Design review of a minibinder against a Novosphingobium MarR family regulator

The target is a DNA-binding MarR family transcriptional regulator from Novosphingobium.

Target sequence: MHDRSLEVRVWVAALSFQSEFYVRLNRALMRECGLTLAKYDFLAQIYGVDDGLTLGELTRKLKVTGGNVTGLGKRLVADGLVTREASPTDRRSFIARITQKGSEAFEAARAYHDSLVDDWLGESVPEGNLETTLASLEMLRTALGRKGKANGK

Starting binder sequence: QDLFSDADEGTMAYLVYLMRKYLRKAQEAAEQGNDPDAIYYLRKYQKVFNAFRGFGGPDVLEELGF

In silico complex, binder last:
């Protein structure tokens, strides 16, 4: 008798990996860089963006709630990593910009973040297994895209 | 104590607990062939994960004048 829930087990396994990877990365960034992963992701969006981004743009890019973005912004301002000011053309909009201190903190955290990915995946998993996993995930993503396009006809 | 920081750490730890709980329940249900329950717990997981990924605390920036 074959496994009737194989498809769902694949889905669970992918999310379990994502969950553990994010949790471990968040903990490591907090300990080594003083940044939660949420703060890191916020900085990543505005890093190198000269005009900054509105909080509405950040909400869309980060795919989180507006309340989450507001709270993250407050913390990053208190840390000295971000500035916020009302938009000159829309008093209800705030523009977040990275500070020099924020840019330096993000660059250090990015270097560390990248080294963890290399250590945890590159060192711990044989390259052939990573290649096979990647190919399988790409096949699944492509299959979903074909069904979405077919339905959109 | 830094009550703001301590409360946030506790909230993040609780979110991690819920993420792990819901994924474990989804895995158990899927292994038993109970796909409806597995999908239910995956949806619960996804909601908690989105909150964890975007955790920024309460919406207090308006109180601070930002």
């Amino acid at each position: 008798m074959h496994d009737r829930s194989l498809e769902v087990r694949v889905w669970v396994a992918a999310l379990s990996f994502q969950s553990e990877f994010y949790v471990r990365l968040n903990r490591a960034l907090m300990r080594e860089c003083g940044l939660t992963l949420a703060k890191y992701d916020f900085l990543a969006q505005i890093y190198g963006v000269d005009d900054g981004l509105t909080l509405g743009e950040l909400t869309r890019k980060l795919k989180v709630t507006g309340g989450n973005v507001t709270g993250l912004g407050k913390r990053l301002v208190a840390d000295g990593l971000v500035t916020r000011e009302a938009s000159p053309t829309d008093r209800r909009s705030f523009i977040a910009r990275i500070t020099q201190k924020g840019s330096e903190a993000f660059e250090a955290a990015r270097a560390y973040h990248d080294s963890l990915v290399d250590d945890w995946l590159g060192e711990s998993v044989p390259e052939g297994n990573l290649e096979t996993t990647l190919a399988s995930l790409e096949m699944l993503r492509t299959a979903l895209g074909r069904k979405g396009k077919a339905n959109g006809k | 104590q830094d009550l703001f920081s301590d409360a946030d750490e506790g909230t993040m730890a609780y979110l991690v607990y819920l993420m792990r709980k819901y994924l474990r329940k989804a895995q158990e249900a899927a292994e038993q062939g109970n796909d409806p329950d597995a999908i239910y717990y995956l949806r619960k997981y996804q909601k908690v994960f989105n909150a964890f990924r975007g955790f920024g605390g309460p919406d207090v920036l308006e109180e601070l004048g930002f």

All structures and binding outcomes here come from a computer model, and none has been measured.

Swap in V16→F and the design ends up a weaker predicted binder than the starting sequence. In the binder's first helix, V16 rests against target V23. With phenylalanine there, the model cannot place the binder reliably, which suggests that the ring is too bulky for a spot that suits a compact, branched side chain. The starting design remains the current lead, the one on which each mutant is built until another outperforms it.

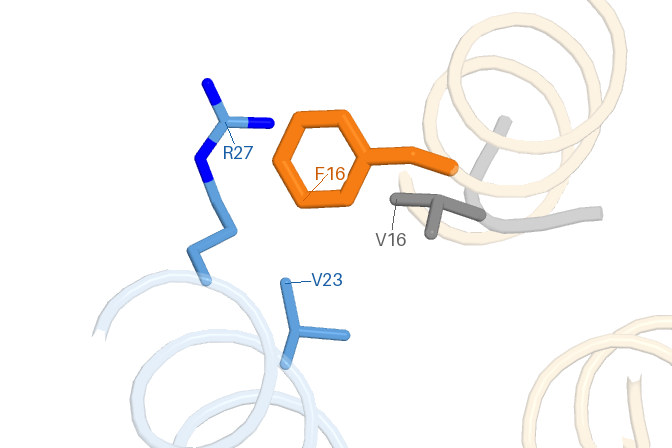
V16→F near target V23 and R27, with the old side chain in gray, the new one in orange and target residues in blue. In every panel, a dashed line is a polar contact in that particular model; the text follows the consensus of the predictions, so the two can differ.

According to the prediction, L42→R makes the binder worse at holding the target. L42, in the second helix, lies against target W11 and V12, and the arginine mutant has no dependable bound structure. A long, charged side chain is probably hard to accommodate on this nonpolar patch, where it would give up water without gaining an obvious partner.

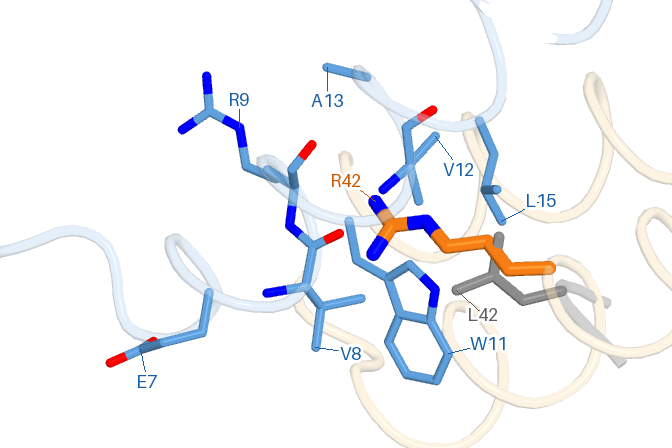
L42→R, overlaid on the earlier design's pose, near target V8, W11, V12 and L15.

Grafting F4→L + F52→Q onto the current lead is predicted to loosen its grip on the target. F4, in the N-terminal loop, only grazes target R75, while F52 in the second helix sits against target V23 and N26. The mutant's placement is too uncertain to read new contacts from. Losing the ring at 52 is a plausible cause, but two aromatic residues go at once and their effects cannot be separated.

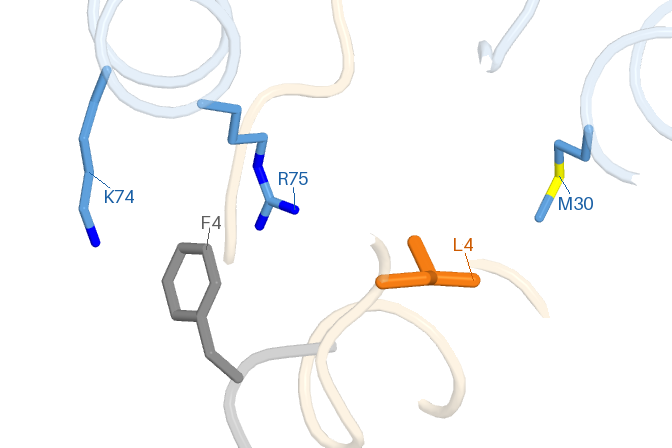
F4→L, overlaid on the earlier design's pose, with target M30, K74 and R75.

Judged against the current lead, the G56→S mutant has a firmer predicted hold on the target. G56, in the loop after the second helix, offers only a backbone hydrogen bond to target R75. Serine keeps that bond and adds contact with target N68, G71 and L72, so a small side chain appears to fill space that glycine leaves empty. The gain comes even though binder R20 now sits near the like-charged target R27. This mutant becomes the current lead.

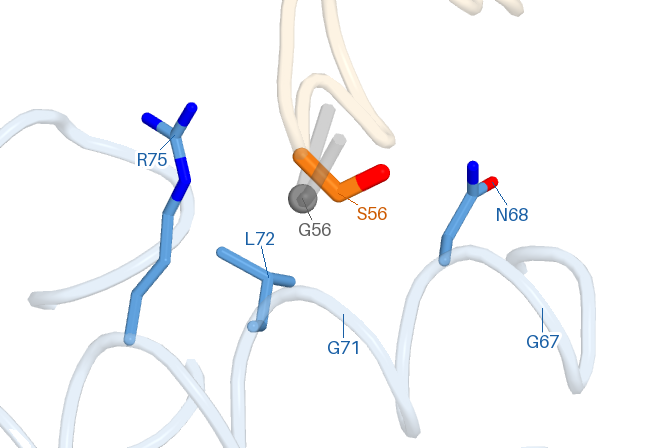
G56→S with target N68, G71, L72 and R75.

Consider F52→Y. Relative to the current lead, predicted affinity is lowered. Tyrosine keeps phenylalanine's contacts with target Y22, V23 and N26 and adds a hydrogen bond to that asparagine, but binder M12 loses touch with target T36. The bond may not repay the cost of burying a hydroxyl, or the longer side chain may nudge the binder out of position. F52 stays.

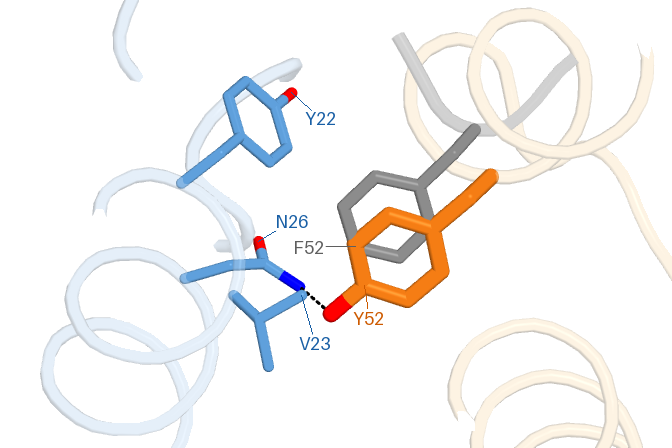
F52→Y with target Y22, V23 and N26.

Against the target, the F52→Y + V60→A mutant is predicted to perform worse than the current lead. The tyrosine again hydrogen-bonds to target N26. In the third helix, V60 only brushes target N68, and alanine makes no consistent contact. Binder L23 also slips off target S16. Since F52→Y is unfavorable alone, this says little about V60→A except that it does not rescue the tyrosine.

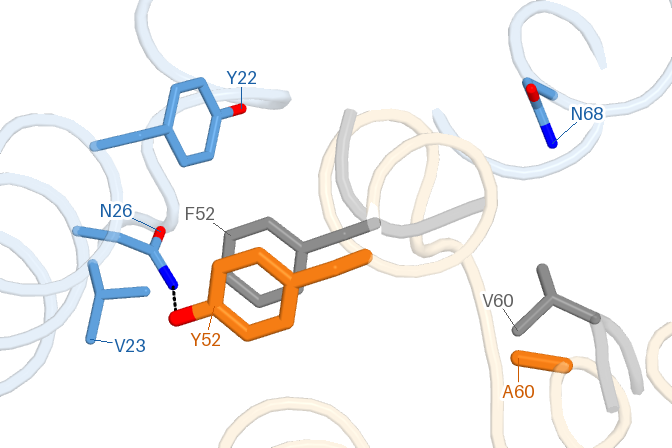
F52→Y + V60→A with target Y22, V23, N26 and N68.

Swap in D8→W + R53→Q and the result is a weaker binder in the model. D8, in the first helix, trades its salt bridge with target R75 for a glancing tryptophan contact with target M30. R53, in the second helix, lies along target Y22 and hydrogen-bonds to the backbone of target L62 and K63, whereas glutamine keeps only the tyrosine contact. New hydrogen bonds, from binder Y45 to target S19 and from the backbone of binder F55 to target R75, evidently do not compensate. Either substitution could be responsible.

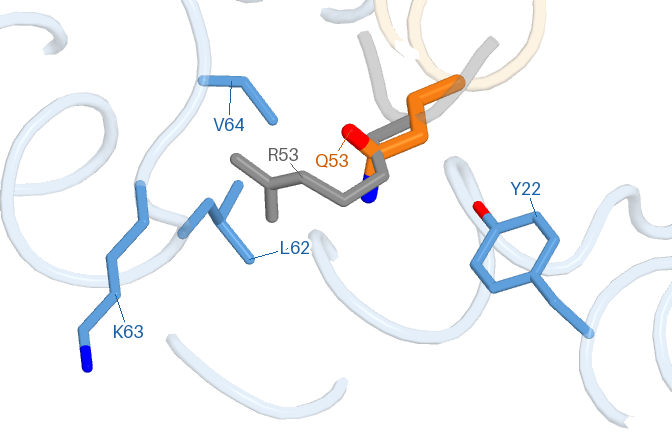
R53→Q with target Y22, L62, K63 and V64.

According to the prediction, R53→Q alone also leaves the binder worse at holding the target. Glutamine touches target Y22 and V64, but the bonds to the target backbone are again missing. Contacts shift elsewhere too, with binder L3 gaining target D79 while binder M12 and L23 lose target T36 and L15. Arginine's reach and hydrogen-bond donors probably suit the backbone carbonyls where this target helix ends. R53 stays, and the separate effect of D8→W remains unknown.

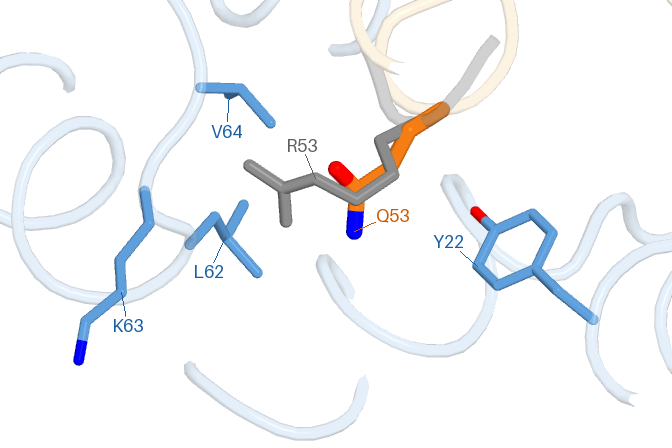
The single substitution R53→Q beside target Y22, L62, K63 and V64.

Grafting F55→L onto the current lead greatly loosens its predicted grip. F55, in the loop after the second helix, has only marginal contact with target A38 and L72, yet the leucine mutant cannot be positioned with any certainty. Such light contacts do not explain so large a loss. The ring may support the binder's own fold or the shape of this loop.

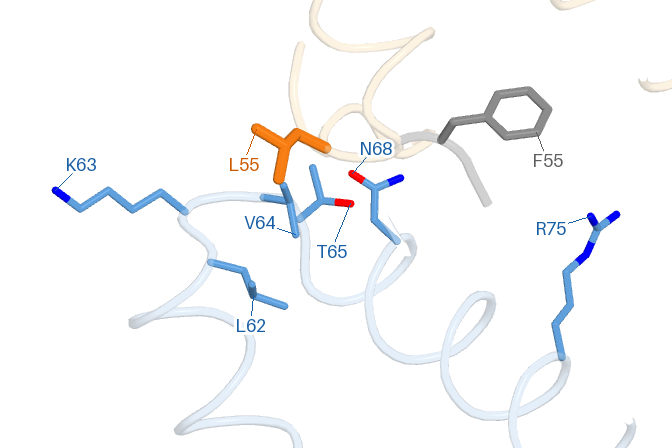
F55→L, overlaid on the earlier design's pose, near target L62, K63, V64, N68 and R75.

Judged against the current lead, the M19→F mutant's modelled hold is neither firmer nor looser. In the first helix, methionine skims target S19 and V23. Phenylalanine settles against both, and binder F49 also gains contact with target S19. The position seems to have room for a ring without rewarding it, and the substitution is not carried forward.

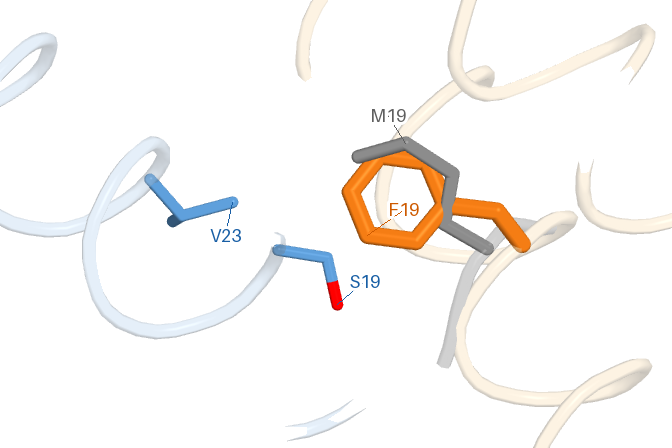
M19→F with target S19 and V23.

Consider D2→A + L42→A. Predicted affinity is raised relative to the current lead. Position 2, in the N-terminal loop, has no lasting target contact as either residue. At 42, alanine keeps the contact with target W11 and gives up target V12. Elsewhere, binder L3 meets target G34, binder D35 hydrogen-bonds to the backbone of target S5, and binder Y45 hydrogen-bonds to target Q18. A smaller residue at 42 may let the helix seat better, which would fit the arginine result, but removing the charge at 2 could also contribute. Both substitutions enter the current lead.

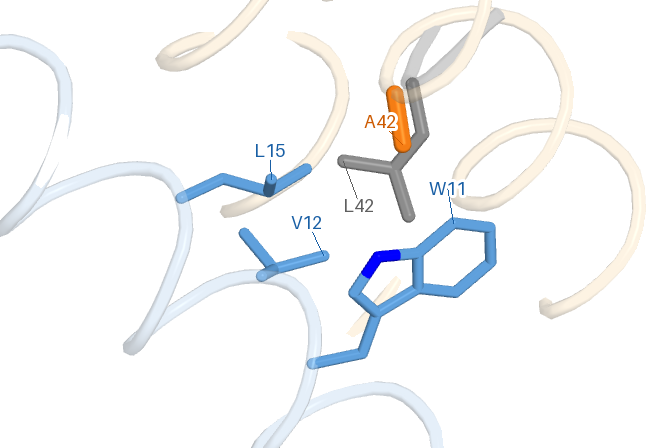
L42→A with target W11, V12 and L15.

Against the target, the L3→Y mutant is predicted to perform far better than the current lead. Leucine in this N-terminal loop touches only target G34. Tyrosine lies against target G34, L35, D79, L81 and K101, and its backbone hydrogen-bonds to the backbone of target G34 and to target K39. A large ring with a polar tip seems well matched to this mix of nonpolar and charged residues, and probably anchors the loop. Binder E9 also gains contact with target M30. Hydrogen bonds from binder D35 to the target S5 backbone and from binder E63 to target N68 are lost, but the mutant becomes the current lead.

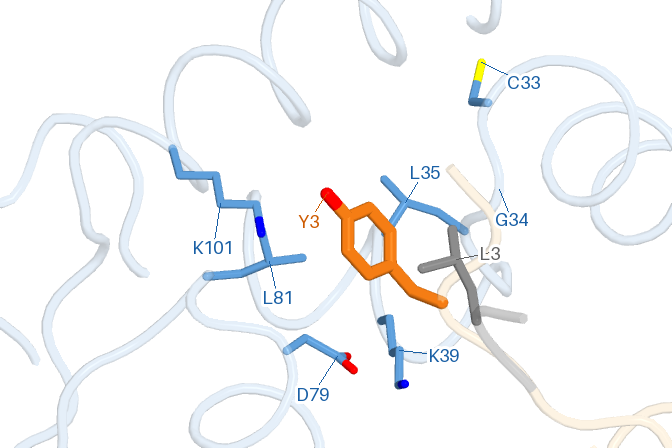
L3→Y with target G34, L35, K39, D79, L81 and K101.

Swap in A26→E and the design ends up a much weaker predicted binder. A26, in the first helix, sits against target V12, and with glutamate the model finds no trustworthy binding arrangement. The likely reason is that a close, nonpolar contact has neither room nor a partner for a carboxylate. Alanine is retained.

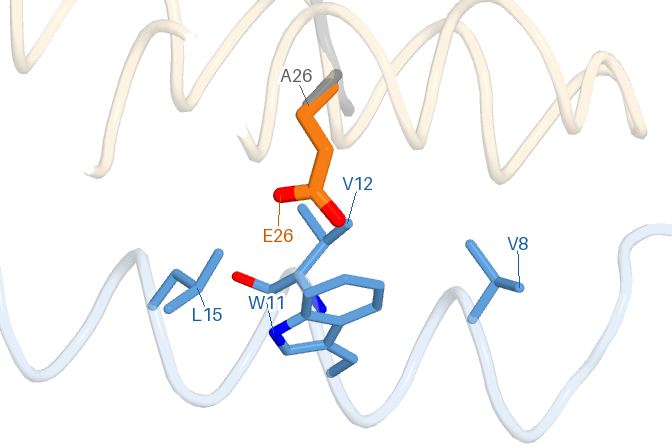
A26→E, overlaid on the earlier design's pose, near target V8, W11, V12 and L15.

According to the prediction, F49→V makes the binder far worse at holding the target. From the second helix, F49 reaches target Q18 and Y22. Valine maintains neither contact, and the hydrogen bond between binder Y45 and target Q18 disappears too. Hydrophobicity alone seems insufficient here, as valine lacks the ring's reach and is also less suited to a helix.

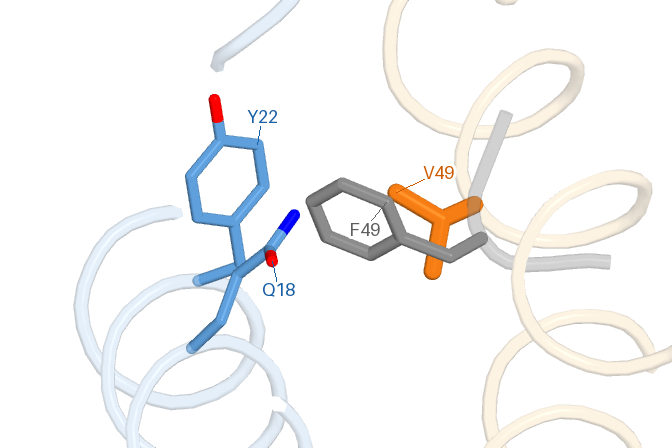
F49→V with target Q18 and Y22.

Grafting F4→T onto the current lead is predicted to loosen its grip sharply. In this design F4 lies against target M30 and G34, while threonine retains only the methionine contact. That is a modest visible change for a large loss, so the ring may also steady the loop that presents binder Y3. F4 stays.

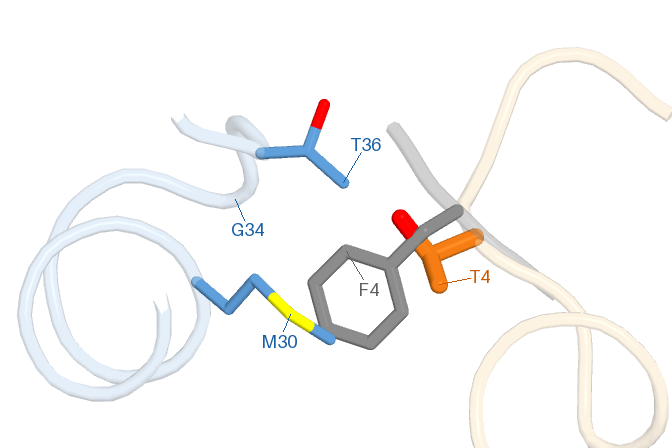
F4→T with target M30, G34 and T36.

Judged against the current lead, the Y45→R mutant's predicted hold is about the same. Y45, in the second helix, touches target L15 and S19 and hydrogen-bonds to target Q18. Arginine keeps the leucine contact and hydrogen-bonds to both the glutamine and the serine. Each side chain offers a nonpolar stretch with a polar end, which may be why they are interchangeable here. The current lead keeps tyrosine.

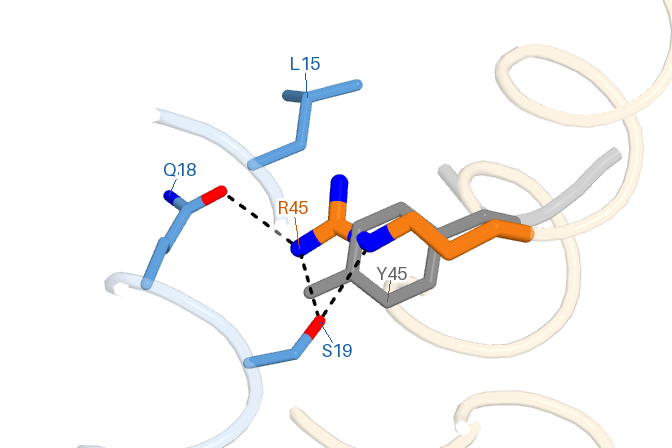
Y45→R with target L15, Q18 and S19.

Consider Q1→P. Computed affinity is neither raised nor lowered relative to the current lead. Both residues merely graze target C33 and G34 from the tip of the N-terminal loop, so the side chain probably matters little. Q1 stays.

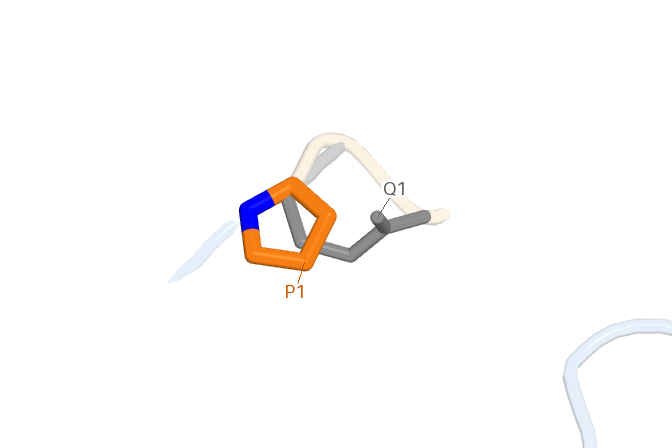
Q1→P, with no target residue close enough to be drawn.

Against the target, the D35→N mutant is predicted to perform on par with the current lead. D35, early in the second helix, hydrogen-bonds to target S5 and touches target V8. Asparagine keeps only the valine contact, which suggests that neither the bond nor the charge contributes much. The substitution is not adopted.

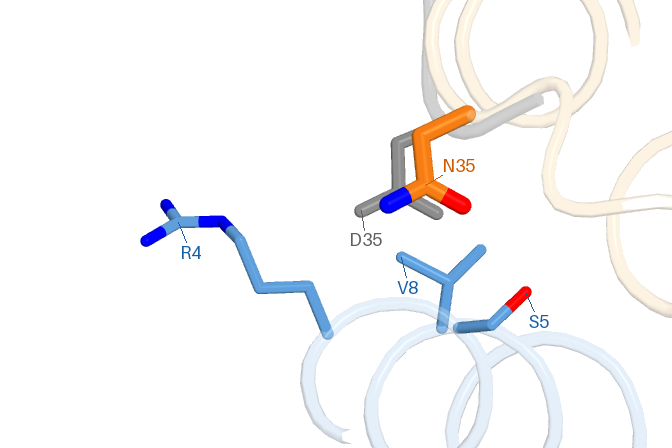
D35→N with target R4, S5 and V8.

Swap in E63→Y and the mutant is expected to bind much like the current lead. E63, in the third helix, is only just in reach of target N68, and tyrosine forms no stable contact. The position appears too peripheral for a ring to help, and glutamate stays.

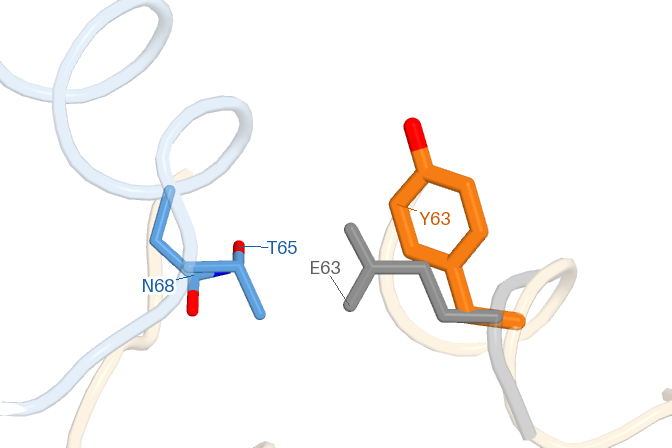
E63→Y with target T65 and N68.

The best design carries D2→A + L3→Y + L42→A + G56→S. It is predicted to bind far better than the starting design, and its interface is modelled with confidence.

Final binder sequence: QAYFSDADEGTMAYLVYLMRKYLRKAQEAAEQGNDPDAIYYARKYQKVFNAFRGFSGPDVLEELGF

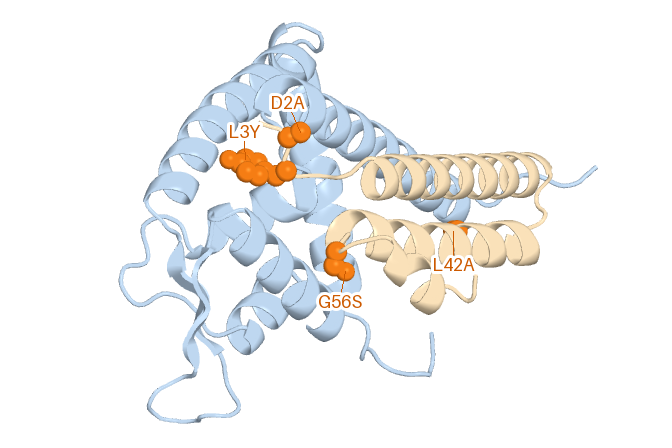
The whole final complex, with the target in pale blue, the binder in pale orange and the side chains that differ from the start as orange spheres.

The predictions favor a binder that lays two helices along the target's N-terminal helix and holds on with loops at either side. In the N-terminal loop, they favor tyrosine at binder position 3, the clearest single gain, reaching target G34, L35, D79, L81 and K101, with phenylalanine at 4 against target M30. In the second helix, they favor phenylalanines at 49 and 52 around target Y22, and arginine at 53 to bond with the backbone of target L62 and K63. The following loop does best with phenylalanine at 55 and serine at 56, the latter against target N68, G71 and L72.

Compact nonpolar residues are preferred where the helices meet closely: binder V16 against target V23, A26 against target V12, and probably A42 against target W11, although that alanine is tested only alongside D2→A. The salt bridges from binder D8 to target R75 and from binder R20 to target E20 persist in the best design, but neither is tested in isolation. Binder positions 1, 19, 35, 45 and 63 each accept the one alternative tried, without benefit.

The predictions argue against a bulky ring at binder position 16, long charged side chains at 26 or 42, smaller replacements for F4, F49, R53 or F55, and an added hydroxyl at 52. An extra contact or hydrogen bond is not enough by itself to improve predicted binding to this target.